Mutating a nanobody against a STAS domain protein

The target, a STAS domain-containing protein from a Solirubrobacterales bacterium: MALLMIEKSEMTFDLVESDGHSVTVTIRGELDMTNVDELSAAVAPHLDREPARLIVDVHDLRFADSSAIALWVQWATRVPDIELRDVPALLRRVVESMGLADTLKVA

The starting nanobody (VHH): DVQLVESGGGVVQPGGSLRLSCVASGYTGSFFLMGWYRQAPGKEREKVAHILFNGVTLYADSAKGRFTISRDESKNTVYLQMNSLRPEDTAAYYCRAITYNFIDEYWGQGTLVTVSS

Predicted complex (target, then binder):
Amino acid sequence: MALLMIEKSEMTFDLVESDGHSVTVTIRGELDMTNVDELSAAVAPHLDREPARLIVDVHDLRFADSSAIALWVQWATRVPDIELRDVPALLRRVVESMGLADTLKVA
Amino acid sequence: DVQLVESGGGVVQPGGSLRLSCVASGYTGSFFLMGWYRQAPGKEREKVAHILFNGVTLYADSAKGRFTISRDESKNTVYLQMNSLRPEDTAAYYCRAITYNFIDEYWGQGTLVTVSS
């Protein structure tokens, strides 16, 4: 029996903690259902430390699907202050049309 | 052919409760987001509550502590439990659903809630 192999999209990320209060996650490439769980698993321990602020920097993100948005909303329920930084215009419009712009604090 | 049908609206006294239901039919996939909006005559439509496919719920400030959104995935049904109702909650309440692919969204025709003595 051969399983259908689903090719993972290319995505890289960095995590930086600052002053014990803030976490910055920088995400590059294509974030989608093929790789969102990897990012979620990497960030979870940092959120368990209950930071006051989470910055999600997406200036180099080329693609995001609904699984990415759902992950970011889940993060927004975990921290008192979240910001999506440098959001591409198309992604901003999608978030706004869903009524999620105030939740994700899209600048 | 996808349809959202709301029910449970009516006339209730201040302090009362109502439970709204929204049943989706004609769609075999999962919705990314379902939610409730409301619009009073002459006013802009406003968000009340959302529930995402992963169970995360979000509320407008006006709804927090009084309203609860929930979902029965096996029936593609979303509910809004509204407690401690006030005259300013009087509005047409609309169900909204957005599919997983971001492209398709659906609205119900609305159910009227009137809070009046």
């Amino acid at each position: 029996m051969a399983l259908l192999m689903i090719e993972k999209s290319e995505m890289t990320f960095d995590l930086v903690e600052s002053d014990g209060h803030s976490v910055t996650v920088t995400i590059r490439g294509e974030l989608d259902m093929t790789n969102v769980d990897e990012l979620s698993a990497a960030v979870a321990p940092h959120l368990d430390r209950e930071p006051a602020r989470l910055i999600v920097d997406v200036h180099d993100l080329r693609f995001a699907d609904s699984s990415a948005i759902a992950l970011w909303v889940q993060w927004a329920t975990r921290v008192p202050d979240i910001e999506l930084r440098d959001v591409p215009a198309l992604l901003r419009r999608v978030v706004e049309s869903m009524g999620l712009a105030d939740t994700l604090k899209v600048a | 052919d996808v349809q959202l049908v709301e029910s449970g609206g009516g006339v209730v006294q201040p302090g009362g409760s109502l439970r709204l239901s929204c049943v989706a039919s004609g769609y075999t996939g999962s919705f990314f987001l379902m939610g409730w909006y409301r619009q009073a005559p002459g006013k802009e439509r406003e968000k009340v509550a959302h529930i995402l496919f992963n169970g995360v719920t979000l509320y407008a400030d006006s709804a927090k502590g009084r309203f609860t959104i929930s979902r029965d995935e096996s029936k593609n049904t979303v509910y809004l439990q509204m407690n401690s109702l006030r005259p300013e909650d009087t509005a047409a309440y609309y169900c909204r659903a957005i599919t997983y692919n971001f492209i398709d969204e659906y609205w119900g025709q609305g159910t009227l809630v009137t809070v009046s003595s």

The site is mostly helical. Target Ser66, Ile69, Ala70, Leu71, Val73, Gln74 and Thr77 form one stretch, and Val94, Ser97, Met98, Leu100 and Thr103 another, with Gly99 in a loop. Numbering runs sequentially along each chain and follows no antibody scheme.

All structures and outcomes here come from prediction, and no affinity has been measured. Each trial mutates the template, the best design so far, and is compared with it.

Trial 1. Problem: What does F32W, in the binder's CDR1, do to the starting design? Solution: The predicted effect is negative. Binder Phe32 lies against target Ser66, Ile69 and Met98, whereas the tryptophan variant cannot be placed reliably. The larger ring may be too bulky for this spot. The template stays.

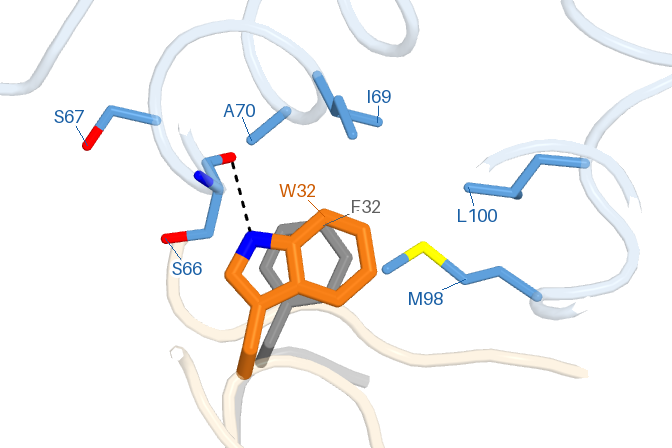
F32W beside target Ser66, Ile69, Ala70, Met98 and Leu100, with the old side chain gray, the new one orange and target residues blue. Throughout, dashed lines are the polar contacts of just the one model drawn; the text follows the consensus of the predictions, so the two can differ.

Trial 2. Problem: How does F53S in CDR2 fare? Solution: It has a positive predicted effect. Binder Phe53 rests on target Ala70, and serine makes no lasting contact, but neighboring Asn54 gains a hydrogen bond to the Ala70 backbone. Removing the ring may let the loop settle against the helix. F53S enters the template.

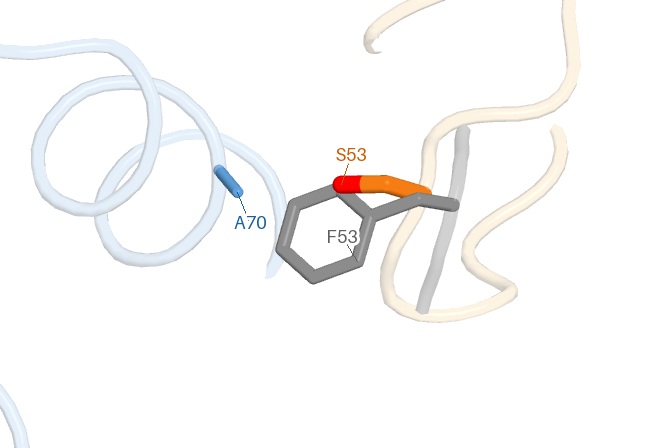
F53S near target Ala70.

Trial 3. Problem: What follows from H50R and N54F in CDR2, with F102M in CDR3? Solution: The predicted effect is strongly negative. In the template, binder His50 touches target Gly99, Asn54 bonds to the Ala70 backbone, and Phe102 covers Asp65, Ser66, Ile69, Val94 and Met98. The variant has no dependable pose. Phenylalanine cannot supply Asn54's side-chain hydrogen bonding, but any of the mutations could be responsible. None is kept.

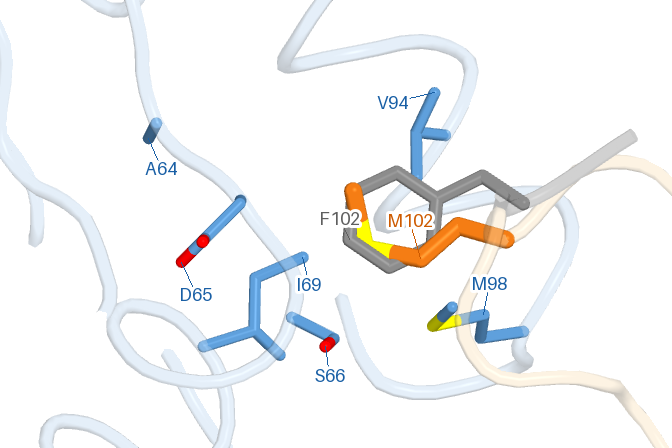
F102M among target Ala64, Asp65, Ser66, Ile69, Val94 and Met98.

Trial 4. Problem: What comes of adding a hydroxyl with F102Y? Solution: The predicted effect is neutral. Tyrosine keeps the contacts with target Val94 and Met98 but gives up Asp65, Ser66 and Ile69, while binder Tyr100 gains a backbone hydrogen bond to target Ser66. Gain and loss may cancel. The template keeps Phe102.

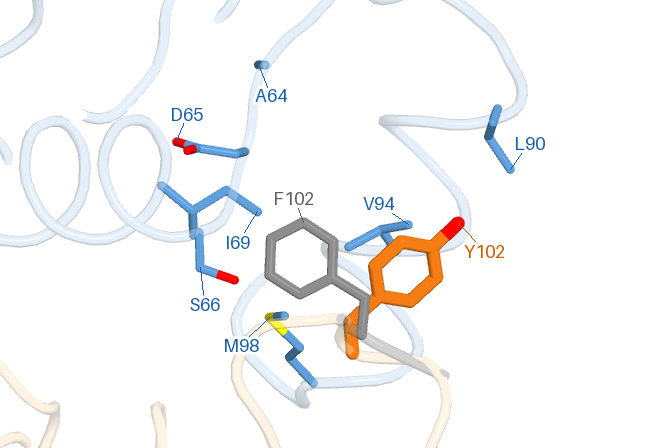
F102Y with target Asp65, Ser66, Ile69, Val94 and Met98.

Trial 5. Problem: How does the design respond to L33D in CDR1? Solution: The prediction shows a large negative effect. Binder Leu33 meets target Leu100 in a hydrophobic pairing, and with aspartate the docking becomes uncertain. A carboxylate is probably costly to strip of water beside a nonpolar surface. Leu33 stays.

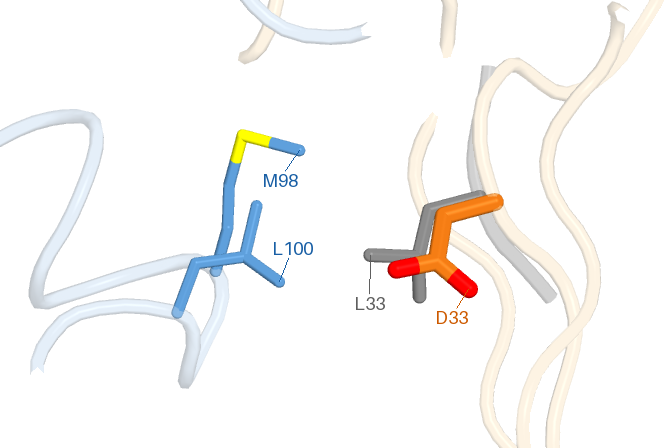
L33D beside target Met98 and Leu100.

Trial 6. Problem: What does shortening a CDR3 side chain with E105D do? Solution: The predicted effect is negligible. Neither glutamate nor aspartate holds a contact with the target, and the charge is the same, so the interface has little reason to change. The template is unaltered.

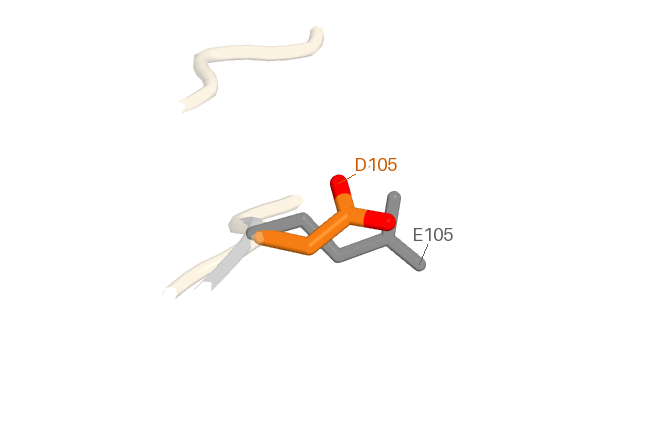
E105D, with no target residue close enough to draw.

Trial 7. Problem: What is the result of L52F in CDR2? Solution: It is negative in the prediction. Binder Leu52 fits against target Ala70 and Val73, while the phenylalanine variant finds no convincing placement. Both side chains are hydrophobic, so the likely difficulty is the size and flatness of the ring. Leu52 is retained.

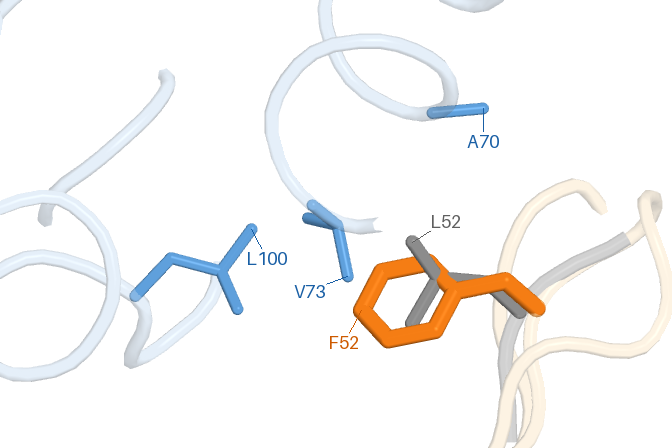
L52F near target Ala70, Val73 and Leu100.

Trial 8. Problem: How does the polar substitution F32Q compare with the template? Solution: Its predicted effect is strongly negative. Binder Phe32 here spans target Ser66, Ile69, Ala70 and Met98, and glutamine leaves the pose unresolved. A flexible amide is presumably a poor cover for this largely nonpolar patch. The mutation is dropped.

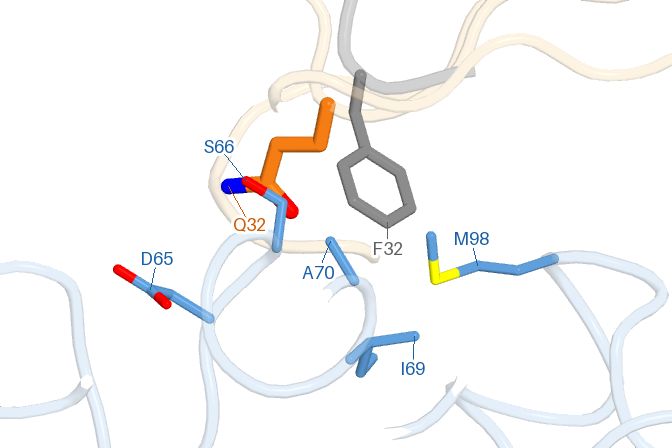
F32Q with target Asp65, Ser66, Ile69, Ala70 and Met98.

Trial 9. Problem: What happens when H50I in CDR2 joins Y100N and F102T in CDR3? Solution: Together they have a positive predicted effect. Binder Asn100 hydrogen-bonds to target Ser66, which Tyr100 only leaned on. Ile50 grazes target Leu100, where His50 met Gly99, and Thr102 gives up Phe102's broad contacts. Elsewhere, binder Phe32 reaches target Leu100 and binder Ile103 reaches Met98, while framework Lys47 loses its hydrogen bond to the target's Gly99 backbone and its salt bridge to target Asp102. The binder seems to reseat itself, and no single mutation can be credited. All three enter the template.

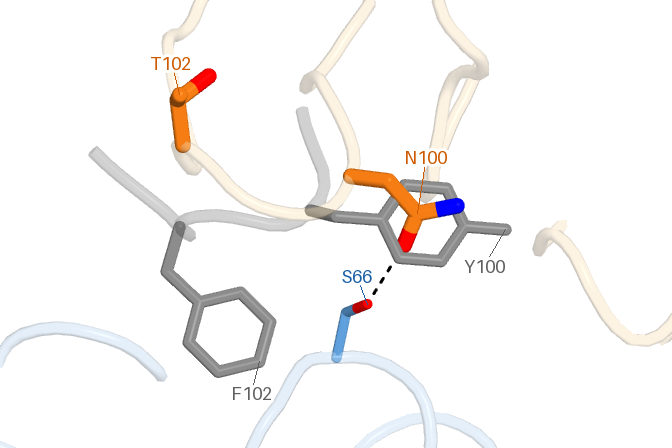
F102T and Y100N near target Ser66, with the old binder laid onto the new pose.

Trial 10. Problem: What does I98Y in CDR3 bring? Solution: A large negative effect is predicted. Like binder Ile98, tyrosine contacts target Met98, and it adds hydrogen bonds to the backbone and side chain of Ser97. Binder Lys47 also regains its bond to target Gly99, but Phe32 loses target Leu100. The ring may push the binder out of its snug fit, at a cost the extra bonds do not repay. Ile98 stays.

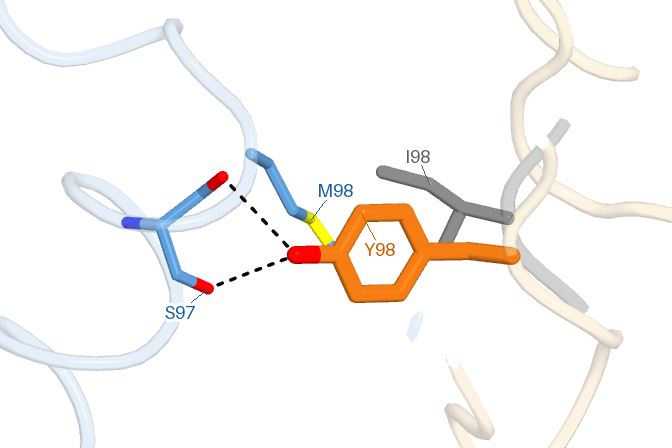
I98Y beside target Ser97 and Met98.

Trial 11. Problem: How do F32W, L58F and R96H, one in each CDR, fare together? Solution: Their predicted effect is strongly negative. In the template, binder Phe32 bridges both stretches of the site, Leu58 sits on target Val73, and Arg96 lies along Met98 and bonds to the Ser97 and Met98 backbones. No trustworthy pose emerges for the variant. F32W is unfavorable alone in trial 1, but each mutation's share here is unknown. The template stands.

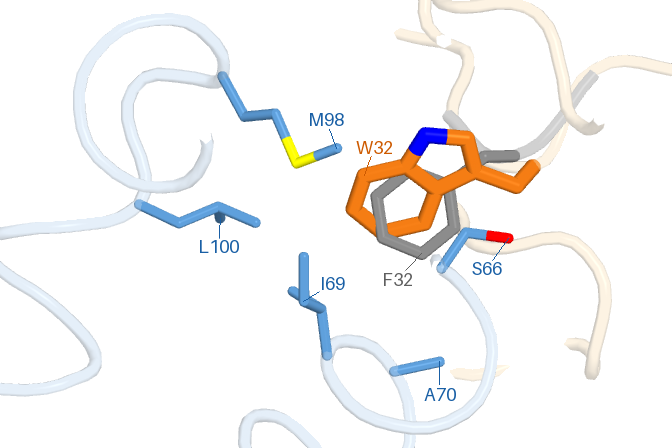
F32W among target Ser66, Ile69, Ala70, Met98 and Leu100, with the variant laid onto the earlier design's pose.

Trial 12. Problem: What results from V56I in CDR2 with R96N and I103Y in CDR3? Solution: The set has a large negative predicted effect. Binder Ile56 meets target Gln74 as valine does. Tyr103 extends isoleucine's Met98 contact to Val94 and Ser66, bonding to the Ser66 backbone. Binder Asn101 gains hydrogen bonds to target Ser66, and Lys47 to Gly99. Asn96, however, makes none of arginine's contacts. That loss plausibly outweighs the gains, though this trial does not isolate it. Nothing is carried forward.

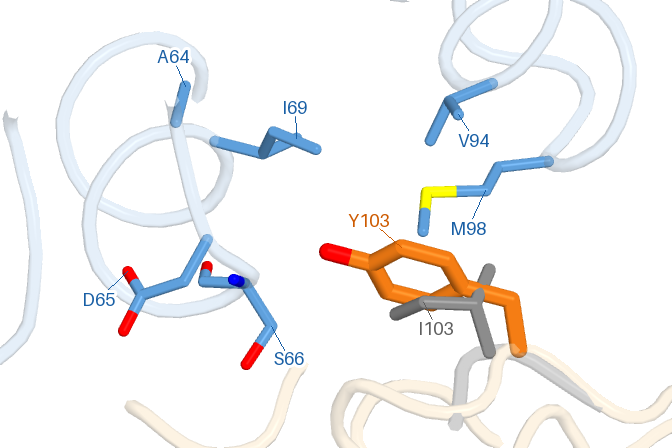
I103Y with target Asp65, Ser66, Ile69, Val94 and Met98.

Trial 13. Problem: What do N54F, V56N and I103W do in combination? Solution: The predicted effect is negative by a wide margin. The mutations replace binder Asn54 at the target's Ala70 backbone, Val56 at Gln74 and Ile103 at Met98, and the resulting complex cannot be modelled with confidence. Lost hydrogen bonding, added polarity and added bulk are all possible causes. The template is unchanged.

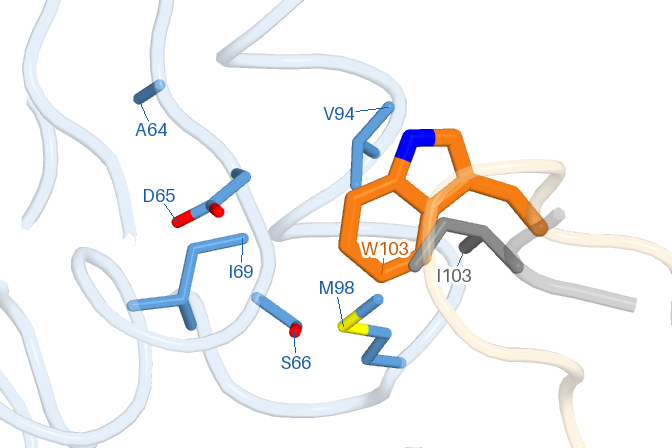
I103W near target Asp65, Ser66, Ile69, Val94 and Met98.

Trial 14. Problem: How does the template respond to S53F, N100S and I103P? Solution: The prediction is strongly negative. Binder Ser53 brushes target Ala70, Asn100 bonds to Ser66, and Ile103 contacts Met98, but the variant's position is uncertain. S53F reverses the favorable mutation of trial 2, serine may fall short of Ser66, and proline may distort CDR3. These possibilities cannot be separated, and the set is discarded.

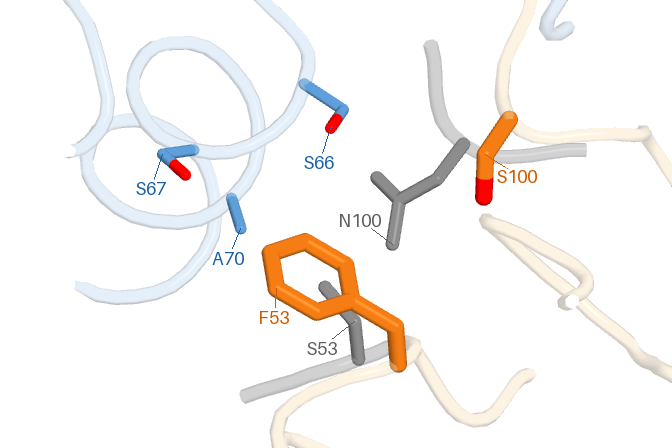
S53F and N100S beside target Ser66, Ser67 and Ala70.

Trial 15. Problem: What does the aliphatic substitution F32I do? Solution: Its predicted effect is large and negative. Isoleucine keeps target Ser66 and Met98 but misses Ile69, Ala70 and Leu100. Binder Leu52 also loses target Ala70, and Ile103 loses Met98. Given the tryptophan and glutamine results, the position appears to need phenylalanine's size and shape as well as its hydrophobicity. Phe32 stays.

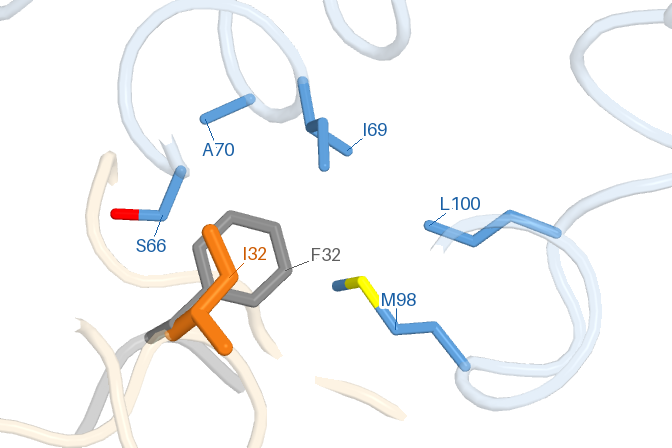
F32I among target Ser66, Ile69, Ala70, Met98 and Leu100.

Trial 16. Problem: What is the outcome of R96L on its own? Solution: A strongly negative effect is predicted. Binder Arg96 donates hydrogen bonds to the target's Ser97 and Met98 backbones and lies against Met98, whereas the leucine variant has no reliable pose. Histidine and asparagine here also belong to unfavorable variants, suggesting that arginine's reach and charged donor group both matter. Arg96 is retained.

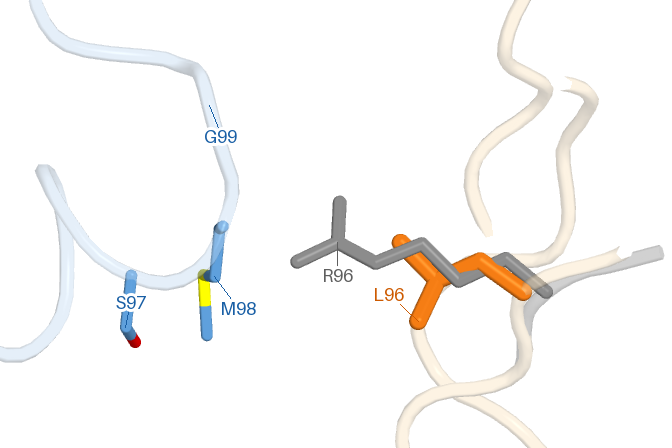
R96L near target Ser97, Met98 and Gly99.

Trial 17. Problem: What follows from placing a charge in CDR2 with S53D? Solution: The effect is predicted to be negative. Aspartate, like serine, only skims target Ala70, while binder Phe32 loses target Leu100. The local contacts do not explain this, though the charge may shift the loop. The template keeps Ser53.

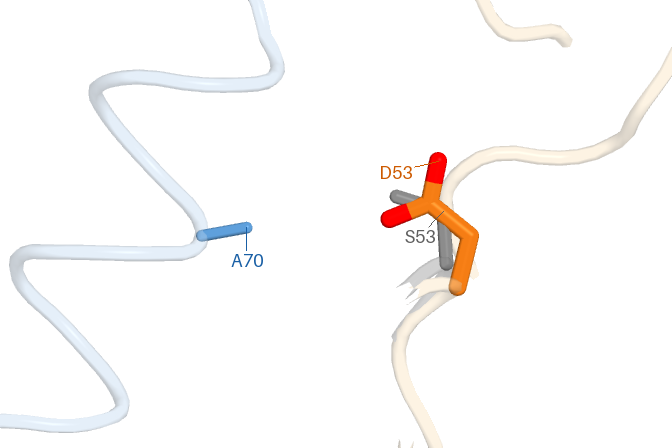
S53D beside target Ala70.

Trial 18. Problem: What does E105D do on the present template? Solution: Here the predicted effect is positive. Binder Glu105 has no persistent contact, and Asp105 just brushes target Ser97, which is too little to explain the gain. The same mutation is neutral in trial 6, so its value may depend on the mutations adopted in trial 9. E105D enters the template.

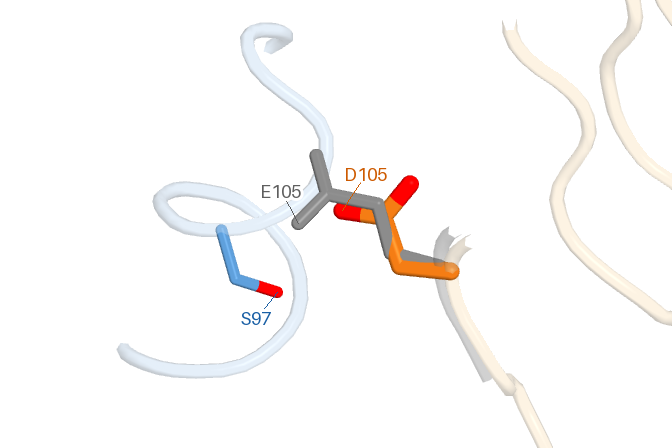
E105D near target Ser97.

The best design carries H50I, F53S, Y100N, F102T and E105D. It is predicted to be far better than the start, with a confidently modelled interface.

Its sequence: DVQLVESGGGVVQPGGSLRLSCVASGYTGSFFLMGWYRQAPGKEREKVAIILSNGVTLYADSAKGRFTISRDESKNTVYLQMNSLRPEDTAAYYCRAITNNTIDDYWGQGTLVTVSS

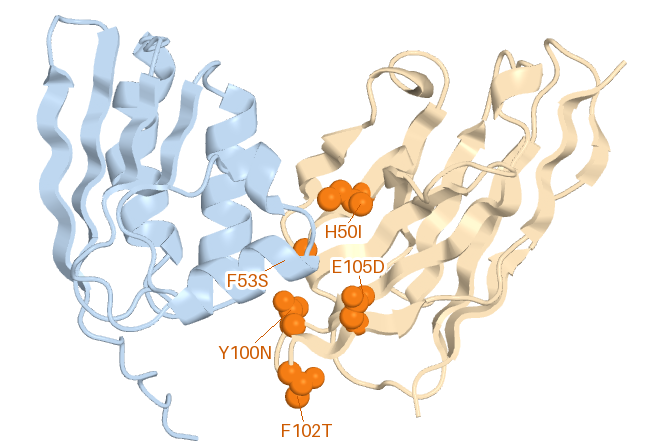
The whole final complex, with the target pale blue, the binder pale orange and side chains that differ from the start as orange spheres.

For this target, the predictions favor a closely fitted hydrophobic center. Binder Phe32 spans target Ser66, Ile69, Ala70, Met98 and Leu100. Medium-sized aliphatic side chains accompany it: binder Leu52 on target Ala70 and Val73, Leu58 on Val73, Val56 on Gln74, and Ile98 and Ile103 on Met98. Of these aliphatic positions, only 52 and 98 are tested singly.

The predictions also favor well-placed polar groups, above all binder Arg96 at the target's Ser97 and Met98 backbones. Binder Asn54 bonds to the target's Ala70 backbone and Asn100 to Ser66, though neither is tested alone. Binder position 53 does best with small, neutral serine, and aspartate at 105 helps in the later template.

They disfavor replacing binder Phe32 or Arg96, putting aromatic rings at 52 or 98, and putting aspartate at 33 or 53. Extra hydrogen bonds bring no predicted net benefit when they come with the loss of Phe32's full reach or Arg96's hold on the backbone.